Engineer: The target is the replicative helicase loader/inhibitor from Neobacillus drentensis: MIKRETFALLTRITVFYDQFEVNQEKVNLWHEVLREYPLTEIQGNLLTFVRNSSYPPKLAELIACDNRMKRVPTWRKPGIQPPS

The starting antibody Fv is: VH: QVQLTESGPGLVAPSQSLSITCTVSGFSLTSDPIHWVRQPPGKGLEWLVVIFDDEFIIYNSALKSRLSISKDNSKSQVFLKMNSLQTDDTAMYYCARGYTELYWGQGTTLTVSS VL: DIELTQSPATLSVTPGDSVSLSCRASQSVLKRLHWYQQKSHESPRLLIKYASRSVSGIPSRFSGSGSGTDFTLSINSVETEDFGMYFCQQSFGEEITFGGGTKLEIK

Computed backbone of the complex, before any changes:
Amino acid sequence: MIKRETFALLTRITVFYDQFEVNQEKVNLWHEVLREYPLTEIQGNLLTFVRNSSYPPKLAELIACDNRMKRVPTWRKPGIQPPS
Amino acid sequence: QVQLTESGPGLVAPSQSLSITCTVSGFSLTSDPIHWVRQPPGKGLEWLVVIFDDEFIIYNSALKSRLSISKDNSKSQVFLKMNSLQTDDTAMYYCARGYTELYWGQGTTLTVSS
Amino acid sequence: DIELTQSPATLSVTPGDSVSLSCRASQSVLKRLHWYQQKSHESPRLLIKYASRSVSGIPSRFSGSGSGTDFTLSINSVETEDFGMYFCQQSFGEEITFGGGTKLEIK
Repeated sequence: MIKRETFALLTRITVFYDQFEVNQEKVNLWHEVLREYPLTEIQGNLLTFVRNSSYPPKLAELIACDNRMKRVPTWRKPGIQPPS
Repeated sequence: QVQLTESGPGLVAPSQSLSITCTVSGFSLTSDPIHWVRQPPGKGLEWLVVIFDDEFIIYNSALKSRLSISKDNSKSQVFLKMNSLQTDDTAMYYCARGYTELYWGQGTTLTVSS
Repeated sequence: DIELTQSPATLSVTPGDSVSLSCRASQSVLKRLHWYQQKSHESPRLLIKYASRSVSGIPSRFSGSGSGTDFTLSINSVETEDFGMYFCQQSFGEEITFGGGTKLEIK
């Protein structure tokens, strides 16, 4: 992704998580890694991540996240909440 | 060393156009966005426009009809044009860099007077 | 358009006093608010970024606080070099806006 796209991604994270900070240094450093990835892939990973976490993502959690949601069978382990 | 230097005509007659240049060094125009901000004498700061690394542009909506911005990455220069100047366009004009917090040039004075 | 209201417009103090400058946003800007100092005939200088983060080369007597809509710049023991204009700036909206400024002057 290009650097403006990294900025847009970080700004979107602040909408989901009030404690997430965006500044020039973070845009620079996150882009050094994210330049190798398409924006659409990482945005999909973010949408998957936000369903399962009350805390903002670390960079590694967005890269390693499978953005394809696997459908959970009607059977499920105790304590696992369905996506709503 | 990061530096931004503005240059312009200094004095312009009403109804004419402003053309000012921001020359940058110590960073690439392909890495950081450039803003223009003006300050009338003894008054506050008014943001005008940003041009991003990919040449995406956001104008101040109140001034959009009079503003035009472009850049030449190979010359490390950003160009601002403002049309239909009036005396209340008299101000210091700054360029600045950054996505969020701003790092400012020295400014160039524009006086609009007959 | 996100309006920033700074108060007071003018603050007259004696060197050595501690002061607080207010910036209020018309809607939440989270912590995307920055503070600048502008001395006479100079360009703005970044003092505080992201509401409360220090900037390299800025004296420790400058500090910031707040989030959402209410923000404060604090100067502990004002020095004679601190007199001038102070502006807040938000970077939350698509369009950047500035506060009207607070003039810090000698009493």

Where do they meet?

Analyst: At the target's helical residues Lys3, Arg4, Phe7, Gln24 and Val27, and the loop around Glu21, Val22 and Asn23. VH covers mainly the helices, and VL the loop. Antibody residues always carry VH or VL here, and the rest are the target's; numbering runs sequentially along each chain. All structures and outcomes are computed predictions, untested by experiment.

Engineer: What does VL Y50L/R53N do?

Analyst: It ranks about level with the starting design, which remains the current lead. In CDR-L2, VL Tyr50 hydrogen-bonds to the backbone of Phe20 and Val22, whereas leucine simply rests against Val22 and Asn23. VL Asn53 replaces a salt bridge to Glu21 with a hydrogen bond. This loop apparently accepts more than one arrangement.

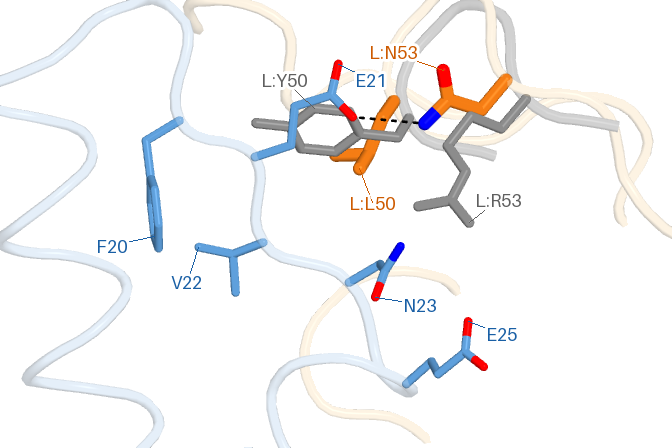
VL Y50L/R53N beside target Phe20 to Asn23, with old side chains gray, new ones orange and target residues blue. Only one of the repeated predictions is pictured each time, with dashes for its possible hydrogen bonds; the text counts only contacts that most of the models share.

Engineer: And VH D32N/E101D?

Analyst: That ranks far lower, and the complex cannot be placed reliably. In CDR-H1, VH Asp32 forms a salt bridge with Lys3 and a hydrogen bond with Gln24; VH Glu101 in CDR-H3 reaches the Gln24 backbone. Asparagine removes a charge and aspartate shortens the reach, so either could be responsible.

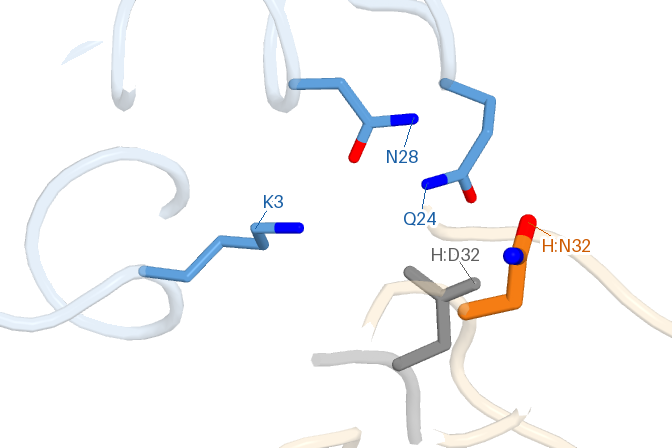
VH D32N with target Lys3, Gln24 and Asn28.

Engineer: How about VH S31D/D53E?

Analyst: The pair is predicted to bind more tightly and becomes the current lead. VH Asp31 keeps serine's backbone hydrogen bond to Lys3 while adding negative charge near a basic patch. In CDR-H2, VH Asp53 only grazes Lys3 and Arg4, but the longer glutamate hydrogen-bonds to the Arg4 backbone. VH Tyr99 also gains contact with Gln24, though VH Glu101 loses its hydrogen bond there. Neither substitution can take sole credit.

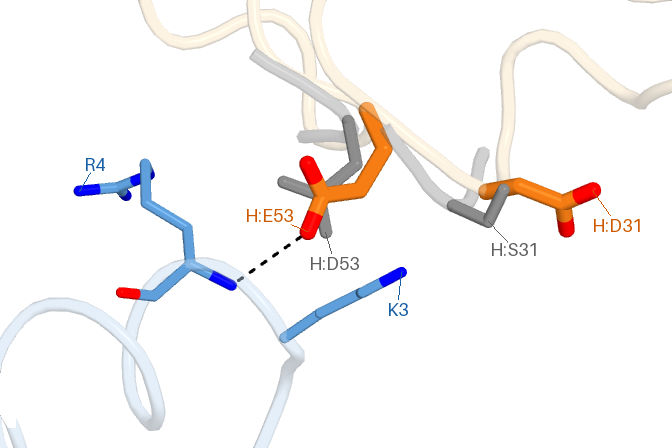
VH S31D/D53E with target Lys3 and Arg4.

Engineer: What happens with VL K31R?

Analyst: The ranking hardly moves, so it is not kept. In CDR-L1, VL Lys31 scarcely reaches Glu21, while arginine forms a salt bridge with it. VL Arg32 gains a hydrogen bond to Thr11, but VH Tyr99 loses its Gln24 contact. Gains and losses may cancel.

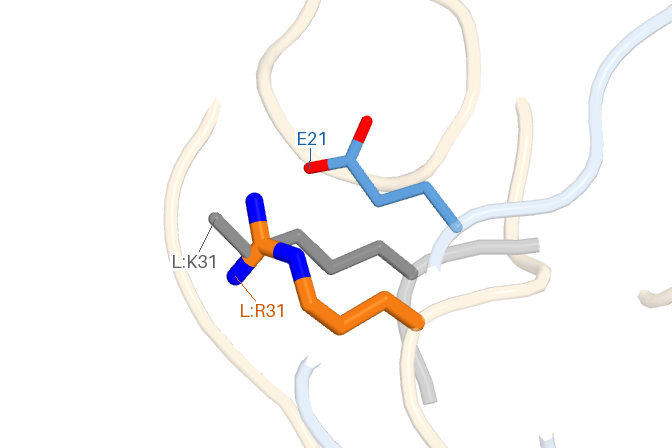
VL K31R with target Glu21.

Engineer: And its neighbor, VL R32N?

Analyst: This ranks higher and is carried forward. The arginine brushes Phe7 and Thr11, and the asparagine only skims Val22. Meanwhile VH Thr100 gives up contact with Phe7 and gains a hydrogen bond to the Gln24 backbone. Removing a long, charged side chain with no partner may let CDR-H3 settle better, though the direct contacts explain little.

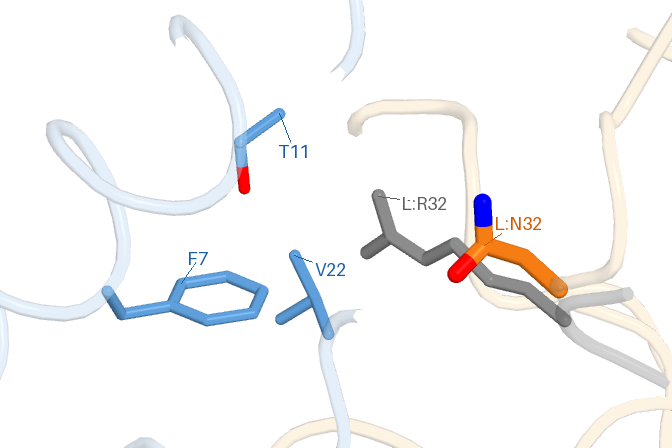
VL R32N with target Phe7, Thr11 and Val22.

Engineer: What does VH G98R/Y99K give?

Analyst: A much lower rank, with no trustworthy binding geometry. In the current lead, VH Tyr99 of CDR-H3 nestles among Lys3, Arg4, Phe7, Gln24 and Val27, hydrogen-bonding with Arg4 and Gln24. Lysine lacks its broad ring, and arginine adds bulk where VH Gly98 just brushes Gln24. Both bring positive charge toward a basic patch, which probably compounds the loss.

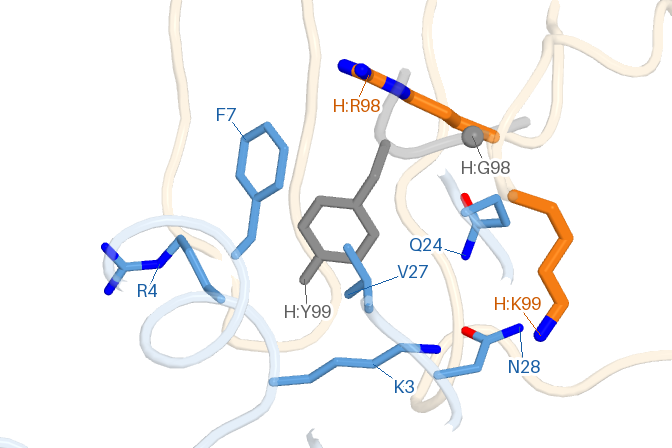
VH G98R/Y99K laid onto the earlier design's pose, with target Lys3, Arg4, Phe7, Gln24 and Val27.

Engineer: How does VH D31Q with VL Y50F fare?

Analyst: It is predicted to bind far more weakly. VH Gln31 retains the backbone hydrogen bond to Lys3 but drops the negative charge. VL Tyr50 lies against Glu21 and Val22 and hydrogen-bonds to the Val22 backbone; phenylalanine, lacking the hydroxyl, contacts Asn23 instead. This step cannot separate the two effects.

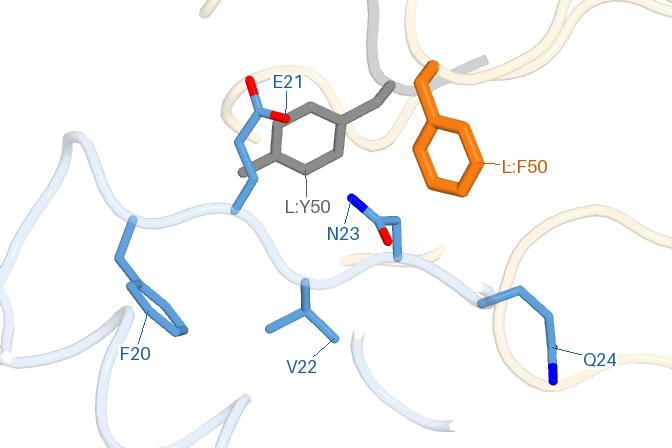
VL Y50F with target Phe20 to Gln24.

Engineer: What about VH F52N/T100E?

Analyst: It falls far below the current lead, and its placement is uncertain. VH Phe52 rests against Arg4, and aromatic rings suit arginine's flat, charged end; asparagine offers much less surface. VH Thr100 sits against Asn23 and hydrogen-bonds to the Gln24 backbone, where a longer, charged glutamate may fit poorly.

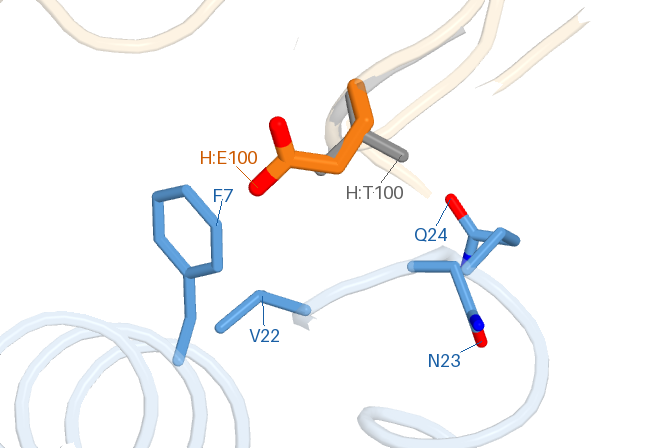
VH T100E laid onto the earlier design's pose, with target Phe7, Val22, Asn23 and Gln24.

Engineer: And VH F56Q/T100W?

Analyst: This also ranks far lower, without a dependable model of the complex. Glutamine removes the other CDR-H2 ring against Arg4, VH Phe56. Tryptophan replaces the compact VH Thr100 and its hydroxyl with something much bulkier beside Asn23 and Gln24. Lost aromatic contact, crowding or both could explain it.

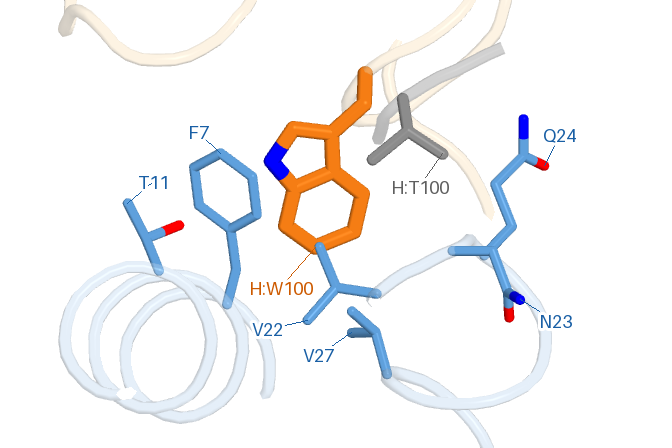
VH T100W with target Phe7, Val22, Asn23, Gln24 and Val27.

Engineer: What comes of VL K31R/E94M?

Analyst: Tighter binding is predicted, and both substitutions enter the current lead. Neither original residue contacts the target consistently. In CDR-L3, VL Met94 now lies against Arg4 and Phe7, where its flexible, nonpolar chain suits the exposed ring, while VL Arg31 only grazes Asp18 and Gln19. Methionine is the likelier contributor, since VL K31R alone changes little, although that comparison uses an earlier design.

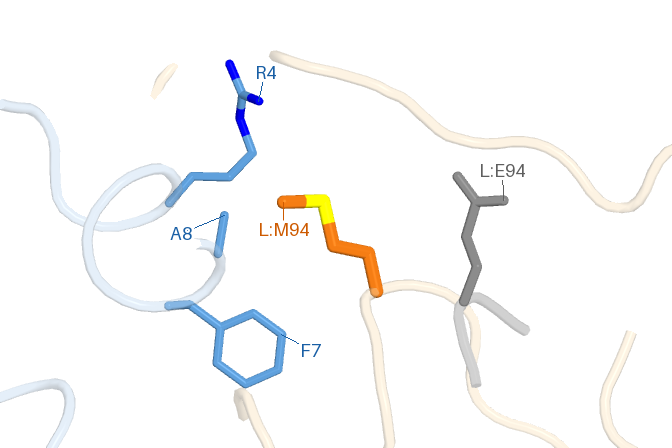
VL E94M with target Arg4, Phe7 and Ala8.

Engineer: How does VH E53K/F56R compare?

Analyst: It ranks far lower, and no convincing complex emerges. In the current lead, VH Glu53 touches Lys3 and hydrogen-bonds to the Arg4 backbone, while VH Phe56 covers Arg4. Replacing an acid and a ring with positive side chains plausibly repels these basic residues.

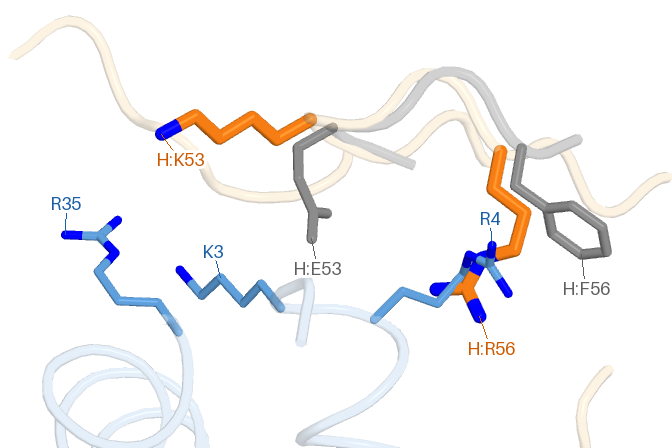
VH E53K/F56R laid onto the earlier design's pose, with target Lys3, Arg4 and Arg35.

Engineer: And VH F56E with VL Y50W?

Analyst: Predicted binding is much weaker. VH Glu56 still touches Arg4 but forms no salt bridge, and VH Glu53 loses contact with Lys3. VL Tyr50 by now lies against Asn23 and hydrogen-bonds to the Gln24 backbone; tryptophan instead contacts Val22 and hydrogen-bonds to Glu21. Opposite charge may be no substitute for a ring against Arg4, but the tryptophan could equally be responsible.

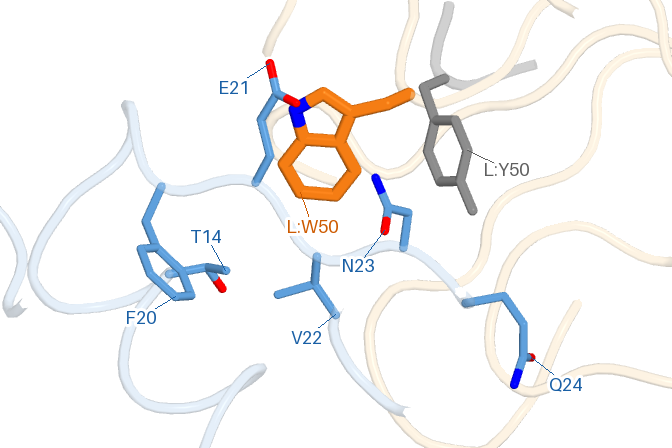
VL Y50W with target Thr14 and Phe20 to Gln24.

Engineer: What does VL S91T do?

Analyst: It ranks lower. VL Ser91 in CDR-L3 lightly touches Phe7, and threonine has no lasting target contact. VH Thr100 shifts from Asn23 to Phe7, VL Tyr50 gains contact with Val22, and VL Leu30 loses Thr14 and Asp18. The extra methyl group may disturb how neighboring loops sit.

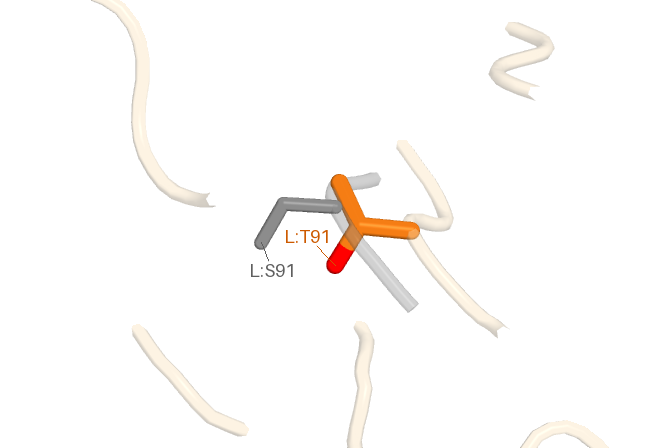
VL S91T, with no target residue close enough to be drawn.

Engineer: What about VH Y99K with VL R53T?

Analyst: The design ranks far lower, with its position on the target unresolved. Lysine again replaces the central ring between Phe7 and Val27, and threonine cannot keep VL Arg53's salt bridge to Glu21. Since VL Y50L/R53N tolerates losing that bridge, VH Y99K is the stronger suspect, though it is not isolated.

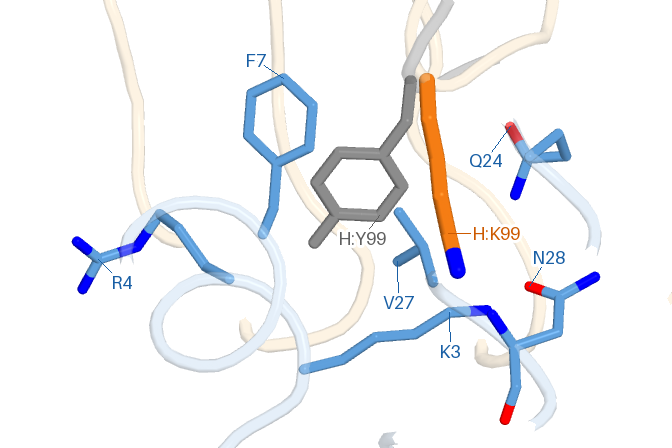
VH Y99K laid onto the earlier design's pose, with target Lys3, Arg4, Phe7, Gln24 and Val27.

Engineer: And VL G93Y?

Analyst: This is predicted to bind more weakly. VL Gly93 lies at the fringe of Phe7 and Thr11, yet the added ring finds no steady partner. VH Tyr99 loses its Gln24 contact, and VL Tyr50 moves from Asn23 and Gln24 toward Phe20 and Val22. Glycine may allow a CDR-L3 shape that tyrosine disfavors.

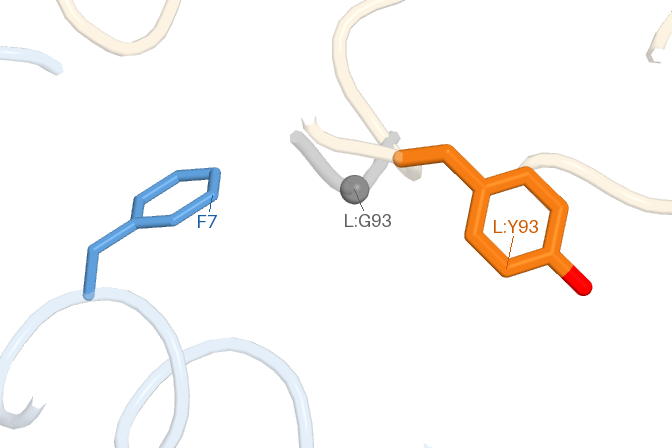
VL G93Y with target Phe7.

Engineer: How does VH D32N with VL N32Y turn out?

Analyst: It ranks much lower, and the predicted placement is unreliable. VH Asn32 cannot keep the salt bridge to Lys3, and tyrosine adds bulk where VL Asn32 only skims Val22. Both variants carrying VH D32N drop sharply, which suggests the charge matters, but each includes another substitution.

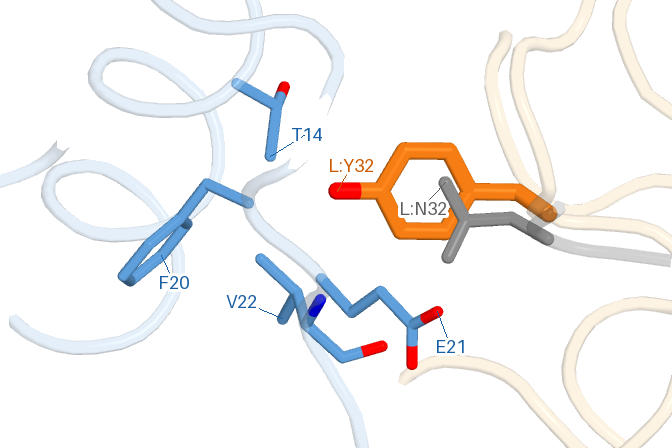
VL N32Y with target Thr14, Phe20, Glu21 and Val22.

Engineer: And VL Y50F alone?

Analyst: It ranks lower. Phenylalanine contacts Glu21, Val22 and Asn23 but loses tyrosine's hydrogen bond to the Gln24 backbone. The hydroxyl seems useful here, though hardly indispensable, given the level result for VL Y50L/R53N. The steeper drop alongside VH D31Q hints that VH Asp31 contributes too, although the backgrounds differ.

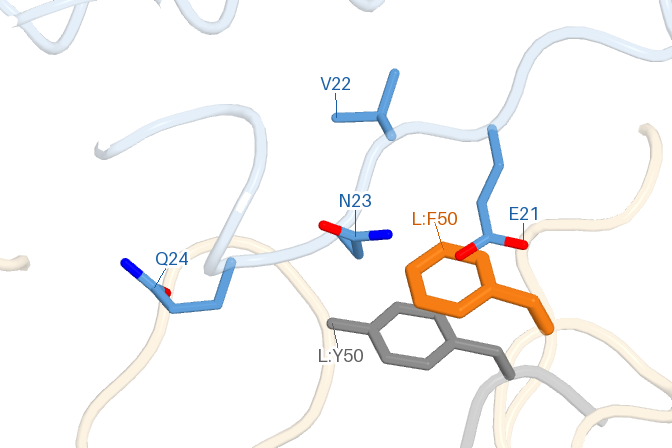
VL Y50F with target Glu21 to Gln24.

Engineer: Which design is best overall?

Analyst: The one carrying VH S31D/D53E and VL K31R/R32N/E94M. It ranks far higher than the start, with a confidently predicted interface.

Its sequence is: VH: QVQLTESGPGLVAPSQSLSITCTVSGFSLTDDPIHWVRQPPGKGLEWLVVIFEDEFIIYNSALKSRLSISKDNSKSQVFLKMNSLQTDDTAMYYCARGYTELYWGQGTTLTVSS VL: DIELTQSPATLSVTPGDSVSLSCRASQSVLRNLHWYQQKSHESPRLLIKYASRSVSGIPSRFSGSGSGTDFTLSINSVETEDFGMYFCQQSFGMEITFGGGTKLEIK

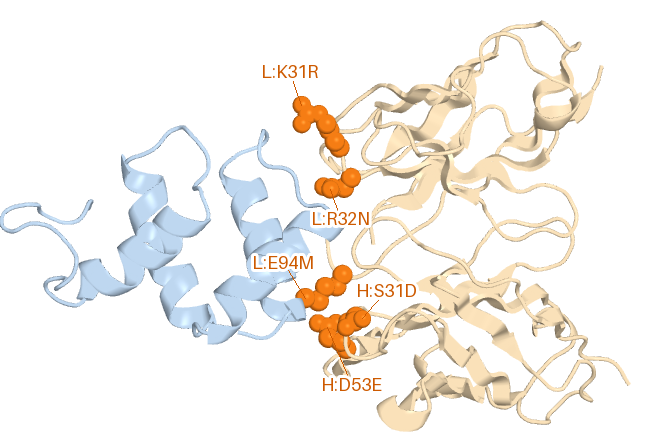
The final complex, with the target pale blue, the binder pale orange and side chains that differ from the start as orange spheres.

Engineer: So what does this target want from a binder?

Analyst: The predictions favor acids and aromatic rings around Lys3 and Arg4: VH Asp32 and VH Asp54 for salt bridges, VH Asp31 and VH Glu53 alongside, and VH Phe52 and VH Phe56 against Arg4. They favor VH Tyr99 in the center, the compact, polar VH Thr100 beside Gln24, and nonpolar VL Met94 against Phe7. Much of this rests on paired substitutions, so individual contributions remain uncertain.

Along the Glu21 to Gln24 stretch, VL Tyr50 is preferred to phenylalanine and asparagine to arginine at VL 32, while an extra salt bridge to Glu21 brings no evident gain. The predictions argue against positive charge facing Lys3 and Arg4, removing the rings around Arg4, and enlarging VL Ser91 or VL Gly93.